# Mutating a minibinder against a MarR family regulator

The target, a MarR family transcriptional regulator: MTEEPNSHDTAAALLDGLGLLLRRMRQIRMGPGEPSGPERTALARLDRGGPATSAELARREQISPQSMGATLAALQARGLVEVTADPQDGRRKVLSVSEDGMQVLRDKRSARTELVAGVLDARFDRTELAQLATAAPLLLRLAEHVIPPDADPSGDADTGSATRSASGTATHGTDR

The starting design, an 80-residue minibinder: PPPPTAADITQDELFSLVAALPTVPPPTLQRAGSQLRSLIRAEIRRSRRRGDPDMVDELYDVILMLFEFEDMVDDAARRQ

Folding the sequences together gives this model.
């Protein structure tokens, strides 16, 4: 046991370690001017889900239209989102991430990477860095199987159990 | 077991549920996501009343993490 890891102990250690790491990374603030919590969540939804109305965002965030309106007004005032008419319904206004908003999102990802790289340089040797580099794709593979593709409604109770295990995570996993 | 309500959950219990998110099966996440978001937002309100802005900010990052999991599940379903 002490020298040969088992699956249960390894899973527990990974969940504890990854949870703490993610919490510590989320606690890192970029300083004055960083979007607030509500602003960050709205930007993320617009970035990942594409243009949306204020009402759609409020519903998905489970907050009042008034609160979402205040968040979006703050983002607009900072130039991080834009309002345009819906091409399919000109009375419907949709919000999207502006170029400055995309830059804020890109800069945040870069800064977190630089922070982690600095810790790796300062606190890890070359062997440990190589171990982490080897482990990174394994963590991705683990994540893909935790959310298996067999949630597919056309799935293979009838045709493809293999489809459930192999294909469902490919787009997100390969795009990273 | 029945999902905990906002009045019944402690902060420690909420973070235990959040830490378990990676292990939640996609159909369970789809059914429980709205309830989990509601629990997180109730804790945001309690943390704001206690004057704990760092916890409020952390809980908004938890909302983002829940969205990322939900978005991944939705994208997989759409491609299938």
């Amino acid at each position: 046991m002490t020298e040969e890891p088992n699956s249960h102990d390894t899973a527990a250690a990974l969940l504890d370690g990854l949870g703490l790491l993610l919490r510590r990374m989320r606690q890192i603030r970029m300083g004055p001017g960083e979007p607030s919590g509500p602003e960050r969540t709205a930007l993320a939804r617009l970035d990942r889900g594409g243009p949306a109305t204020s009402a759609e965002l409020a519903r998905r965030e489970q907050i009042s239209p008034q609160s979402m309106g205040a968040t979006l007004a703050a983002l607009q005032a900072r130039g991080l989102v834009e309002v345009t008419a819906d091409p399919q319904d000109g009375r419907r206004k949709v919000l999207s991430v502006s170029e400055d908003g995309m830059q804020v999102l890109r800069d945040k990802r870069s800064a977190r990477t630089e922070l982690v790289a600095g810790v790796l340089d300062a606190r890890f040797d070359r062997t440990e860095l190589a171990q982490l580099a080897t482990a990174a794709p394994l963590l991705l593979r683990l994540a893909e199987h935790v959310i298996p593709p067999d949630a597919d409604p056309s799935g293979d109770a009838d045709t493809g159990s293999a489809t459930r295990s192999a294909s469902g995570t490919a787009t997100h996993g390969t795009d990273r | 077991p029945p999902p905990p309500t906002a009045a019944d959950i402690t902060q420690d219990e909420l973070f235990s549920l959040v830490a378990a998110l990676p292990t939640v099966p996609p159909p369970t996440l789809q059914r429980a996501g709205s309830q989990l978001r509601s629990l997180i937002r109730a804790e945001i309100r309690r943390s704001r009343r206690r004057g704990d802005p760092d916890m409020v900010d952390e809980l908004y990052d938890v909302i983002l993490m829940l969205f990322e999991f939900e978005d991944m599940v939705d994208d997989a379903a759409r491609r299938q």

The site was largely helical and rich in arginine. In the starting model, acidic residues on the binder's third helix paired with target Arg23, Arg26, Arg29, Arg40 and Arg48, while its second helix met target Glu61, Gln62 and Ile63.

Every structure and outcome here reflects a prediction model's reading of the interface, and none was measured in a lab. A script chose the binder mutations, and each candidate was compared with the reference, meaning the best design so far.

1. Phe67Arg with Glu68Trp underperformed the starting design in silico. In the binder's third helix, Phe67 had rested against target Ala44, Arg45 and Arg48, and Glu68 had formed salt bridges with target Arg26 and Arg48. The candidate could not be placed reliably. Adding a positive charge and removing a negative one probably suited this basic patch poorly.

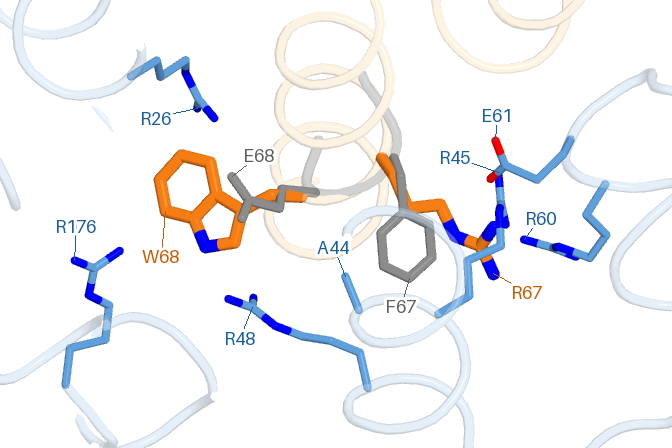
Phe67Arg and Glu68Trp overlaid on the reference pose near target Arg26, Ala44, Arg45 and Arg48, with old side chains gray, new ones orange and target residues blue. Dashes in these pictures mark polar contacts in a single prediction; a bond that most other predictions lack is treated as absent in the text.

2. Arg37Phe and Arg41Ala reduced predicted binding. Both second-helix arginines had touched target Glu61: Arg37 also hydrogen-bonded to target Gln62, while Arg41 supplied a salt bridge and a hydrogen bond to the glutamate's backbone. Neither new side chain could make those polar links, a plausible reason why no dependable pose emerged.

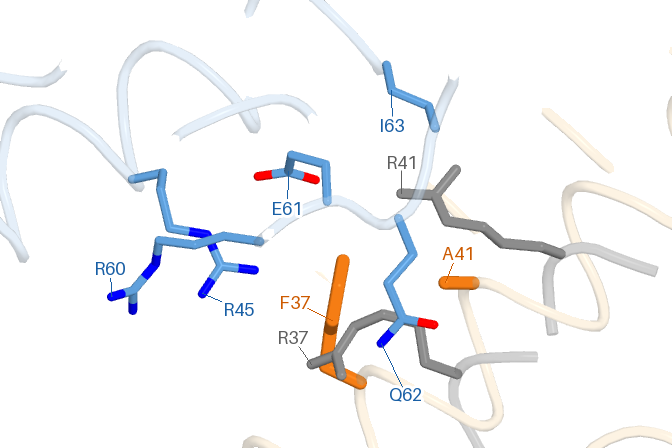
Arg37Phe and Arg41Ala beside target Glu61, Gln62 and Ile63.

3. Asp61Glu plus Phe67Met outperformed the reference in silico. Binder Asp61 had paired with target Arg29 and Arg40; in a shifted pose, the glutamate paired with target Arg40, Lys108 and Arg112. Met67 kept the phenylalanine's packing partners, and salt bridges elsewhere were both gained and lost. Glutamate's longer reach may have helped, though neither mutation was tested alone. This candidate became the reference.

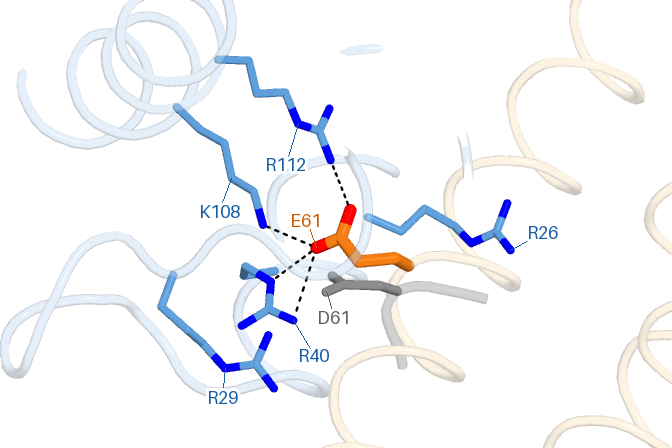
Asp61Glu with target Arg26, Arg29, Arg40, Lys108 and Arg112.

4. With Glu61Met and Arg79His, predicted binding fell sharply. The model no longer settled on a complex. Binder Arg79, near the end of the third helix, had made no consistent contact, so suspicion fell on position 61, where neutral methionine could not pair with target Arg40, Lys108 and Arg112.

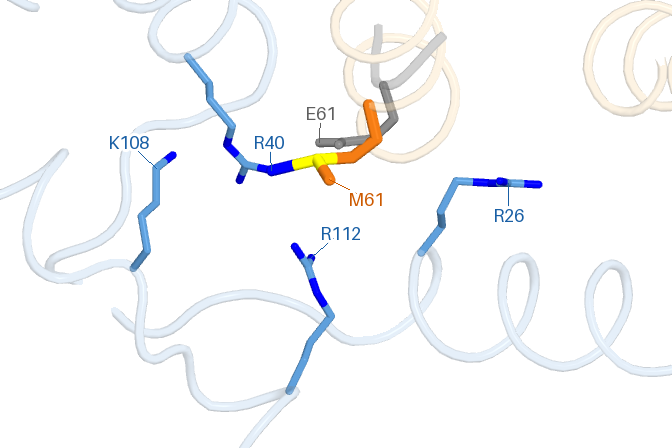
Glu61Met near target Arg40, Lys108 and Arg112.

5. Ser38Asp and Glu68Lys underperformed by a wide margin in silico. Binder Ser38 had shared a backbone hydrogen bond with target Gln62, and binder Glu68 a salt bridge with target Arg48. Aspartate may have been unwelcome so near target Glu61, or lysine beside the arginine, but with the pose uncertain, neither could be singled out.

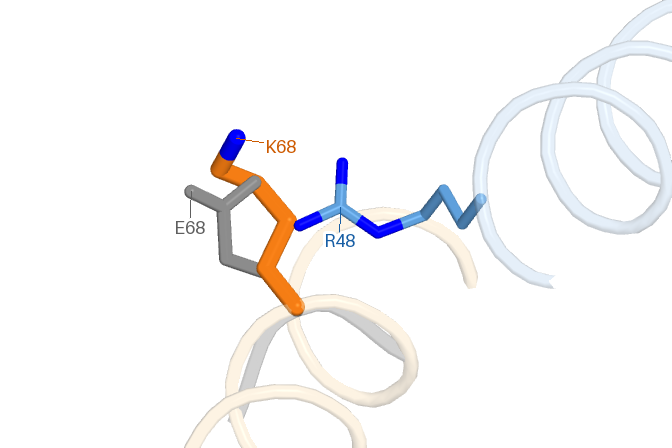
Ser38Asp's companion mutation, Glu68Lys, overlaid on the reference pose beside target Arg48.

6. Ser38Ala with Leu39Lys greatly improved predicted binding. In the binder's second helix, Ala38 kept the backbone hydrogen bond to target Gln62, and position 39 stayed out of steady contact. The pose shifted, however, bringing first-helix Ala7, Asp8 and Gln11 onto target Arg26. Alanine favors helices and lysine suits exposed surfaces, so the effect may have been indirect; the local contacts did not explain it. Both mutations were carried forward.

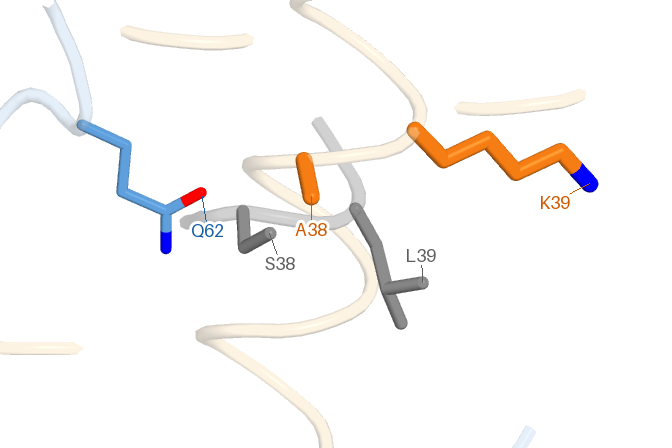
Ser38Ala and Leu39Lys with target Gln62.

7. Predicted binding was much reduced by Asp54Asn and Glu58Asp. On the binder's third helix, Asp54 had paired with target Arg29, and Glu58 with target Arg26. One mutation removed a charge and the other shortened its reach, and no trustworthy pose remained. Either could have broken a useful salt bridge.

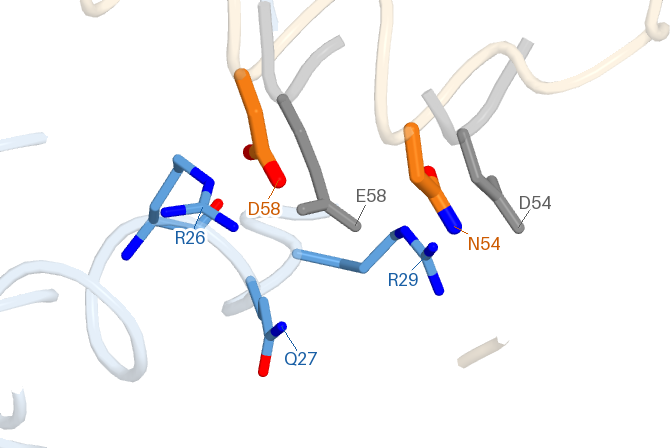
Glu58Asp and Asp54Asn overlaid on the reference pose near target Arg26, Gln27 and Arg29.

8. Pro22Lys and Met67Thr fell far short of the reference in silico. Binder Pro22, in a loop, had only grazed target Val146 and Pro148, whereas Met67 had lain across target Thr41, Ala44, Arg45 and Arg48. The candidate's placement was unresolved. Short, branched threonine probably covered that surface less well, though losing proline could also have loosened the loop.

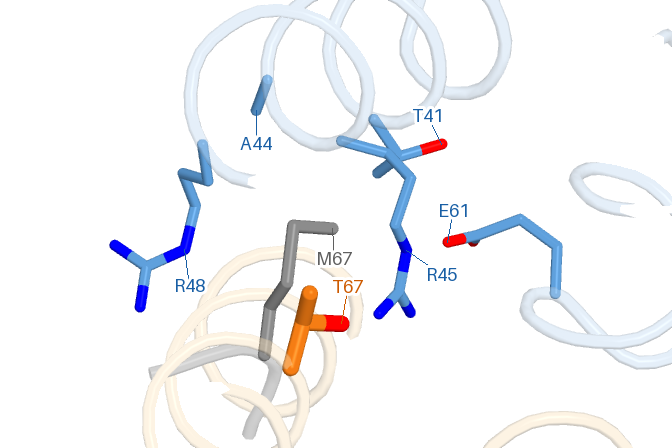
Met67Thr overlaid on the reference pose with target Thr41, Ala44, Arg45 and Arg48.

9. Ala6Pro and Gln35Glu left predicted binding essentially unchanged. These positions, in the binder's first and second helices, had no lasting target contact before or after, which likely explained their tolerance. The reference stayed as it was.

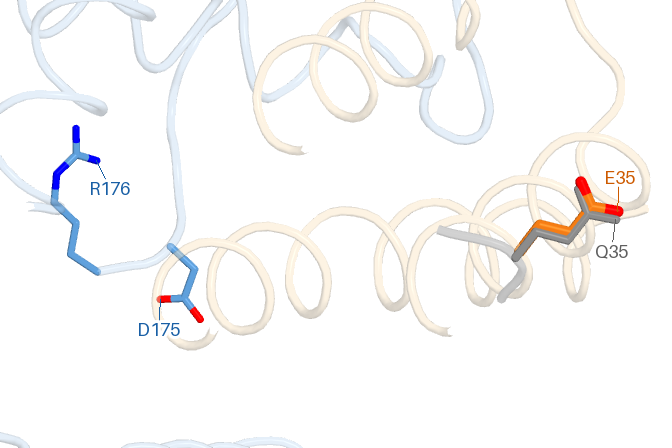
Gln35Glu with target Asp175 and Arg176.

10. The candidate carrying Glu61Leu and Val62Glu underperformed badly in silico. Binder Leu61 still lay against target Arg26 but could not bridge to target Arg40, Lys108 or Arg112. The new acid next door, replacing a valine that had brushed that same Arg26, found no steady partner. The pose moved, and the first helix lost its hold on target Arg26. As with methionine, the missing charge at 61 was the likely problem.

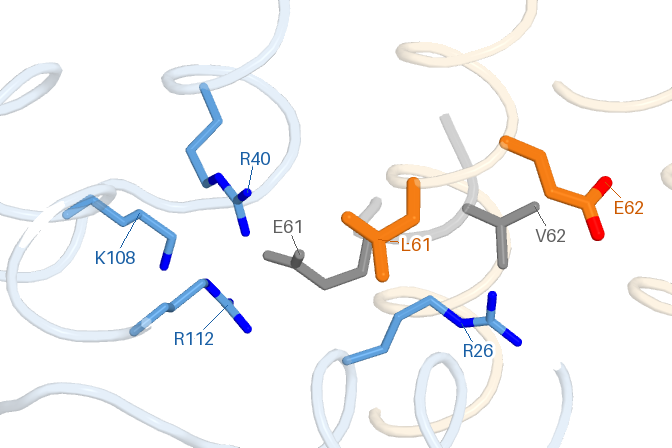
Glu61Leu and Val62Glu near target Arg26, Arg40, Lys108 and Arg112.

11. Glu70Tyr with Met72Gln caused a large drop in predicted binding. Late in the binder's third helix, Glu70 had paired with target Arg45, and Met72 had nestled against target Ile147. The model gave no clear arrangement afterward, perhaps because a salt bridge and a hydrophobic contact were compromised together.

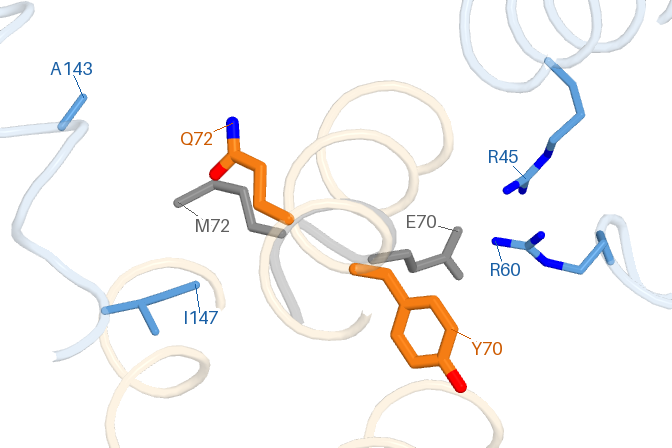
Glu70Tyr and Met72Gln overlaid on the reference pose near target Arg45, Arg60 and Ile147.

12. Leu21Val and Glu68Arg performed about level with the reference in silico. In a shifted pose, first-helix Val21 lacked leucine's contacts with target Val146 and Ile147. Binder Arg68 packed against target Arg48 despite their like charges, and binder Asp57 lost its bridge to target Arg40. The contacts did not reveal why this cost so little, but the acid at 68 appeared dispensable here, casting doubt on it as the sole cause of earlier declines. Neither mutation was kept.

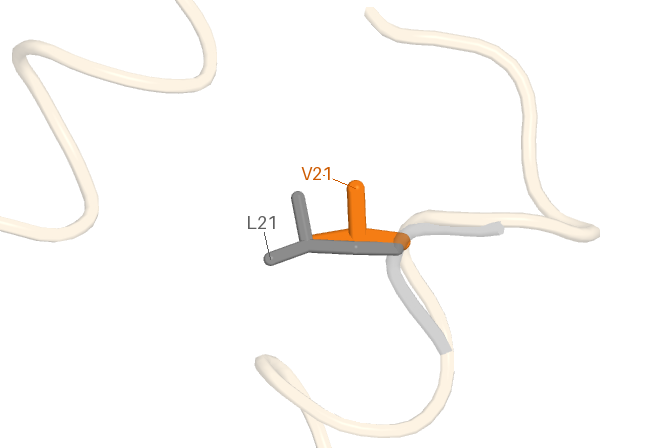
Leu21Val, with the old binder overlaid on the new pose and no target residue close enough to be drawn.

13. For Pro25Leu and Arg41Tyr, predicted binding was greatly reduced. Pro25, in the binder's loop, had no regular target partner, while Arg41 had engaged target Glu61 and Ile63. Tyrosine could not supply the salt bridge, and the docking became uncertain. This echoed the alanine result at 41, although a change in loop shape could have contributed.

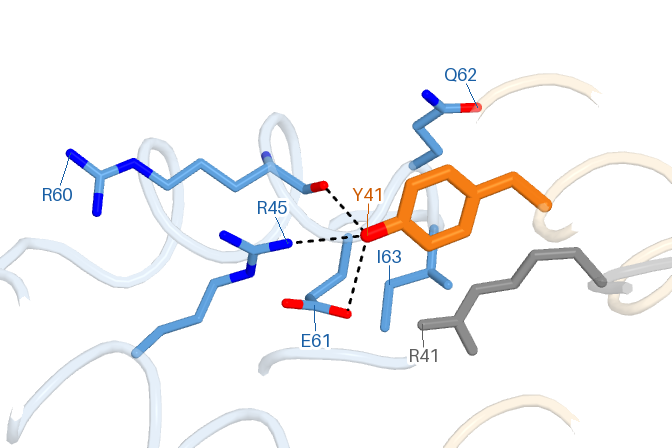
Arg41Tyr beside target Glu61, Gln62 and Ile63.

14. Ser34His plus Gln35Ser made little difference to predicted binding. Binder His34 preserved serine's hydrogen bonds to target Gln62 and added packing there, while position 35 remained free. Binder Pro22 and Asp54 also gained contacts, with target Pro148 and Arg29 respectively, but these brought no clear benefit, and the reference was retained.

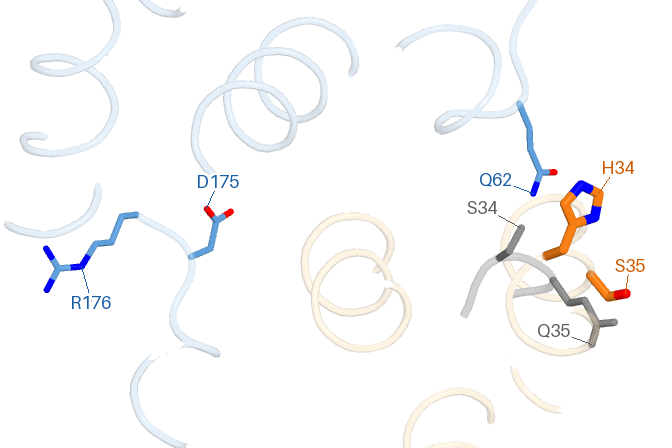
Ser34His and Gln35Ser with target Gln62, Asp175 and Arg176.

15. Arg37Leu and Val56Ala improved predicted binding. Binder Arg37 had formed a salt bridge with target Glu61 but also sat near the like charge of target Arg45. In a shifted pose, leucine gave up both interactions while still packing against target Glu61 and Gln62. Third-helix position 56 made no steady contact either way. Relief of repulsion was a plausible, unisolated cause; the earlier phenylalanine had also removed the charge, but was bulkier and came with the loss of Arg41. This candidate became the reference.

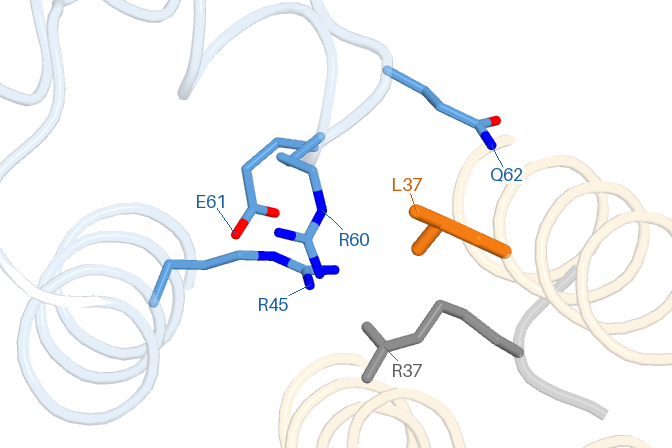
Arg37Leu with target Arg45, Glu61 and Gln62.

That last candidate was the best overall, combining Arg37Leu, Ser38Ala, Leu39Lys, Val56Ala, Asp61Glu and Phe67Met. It far outperformed the start in silico, with a confidently modelled interface.

Its sequence: PPPPTAADITQDELFSLVAALPTVPPPTLQRAGSQLLAKIRAEIRRSRRRGDPDMADELYEVILMLMEFEDMVDDAARRQ

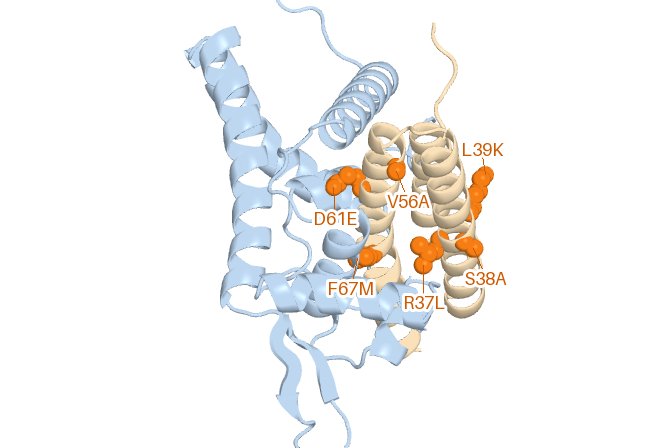
The final complex, with the target pale blue, the binder pale orange and side chains that differ from the start as orange spheres.

The predictions favored an acidic third helix facing this target's basic residues, notably a glutamate at binder position 61 reaching target Arg40, Lys108 and Arg112. Binder Asp54, Asp57, Glu58 and Glu70 extended that network to target Arg26, Arg29 and Arg45, while the long, flexible Met67 covered target Thr41 and Ala44. Around target Glu61 and Gln62, the preferred binder had arginine at 41, leucine at 37, a small neutral residue at 38 and a hydrogen-bonding one at 34. Its first helix added Asp8 and Gln11 against target Arg26.

Because mutations came in pairs, individual preferences remained inferences. Still, the predictions argued against neutralizing binder position 61, replacing Arg41, shortening or neutralizing the acids at 54, 58 and 70, or putting a short or positively charged side chain at 67.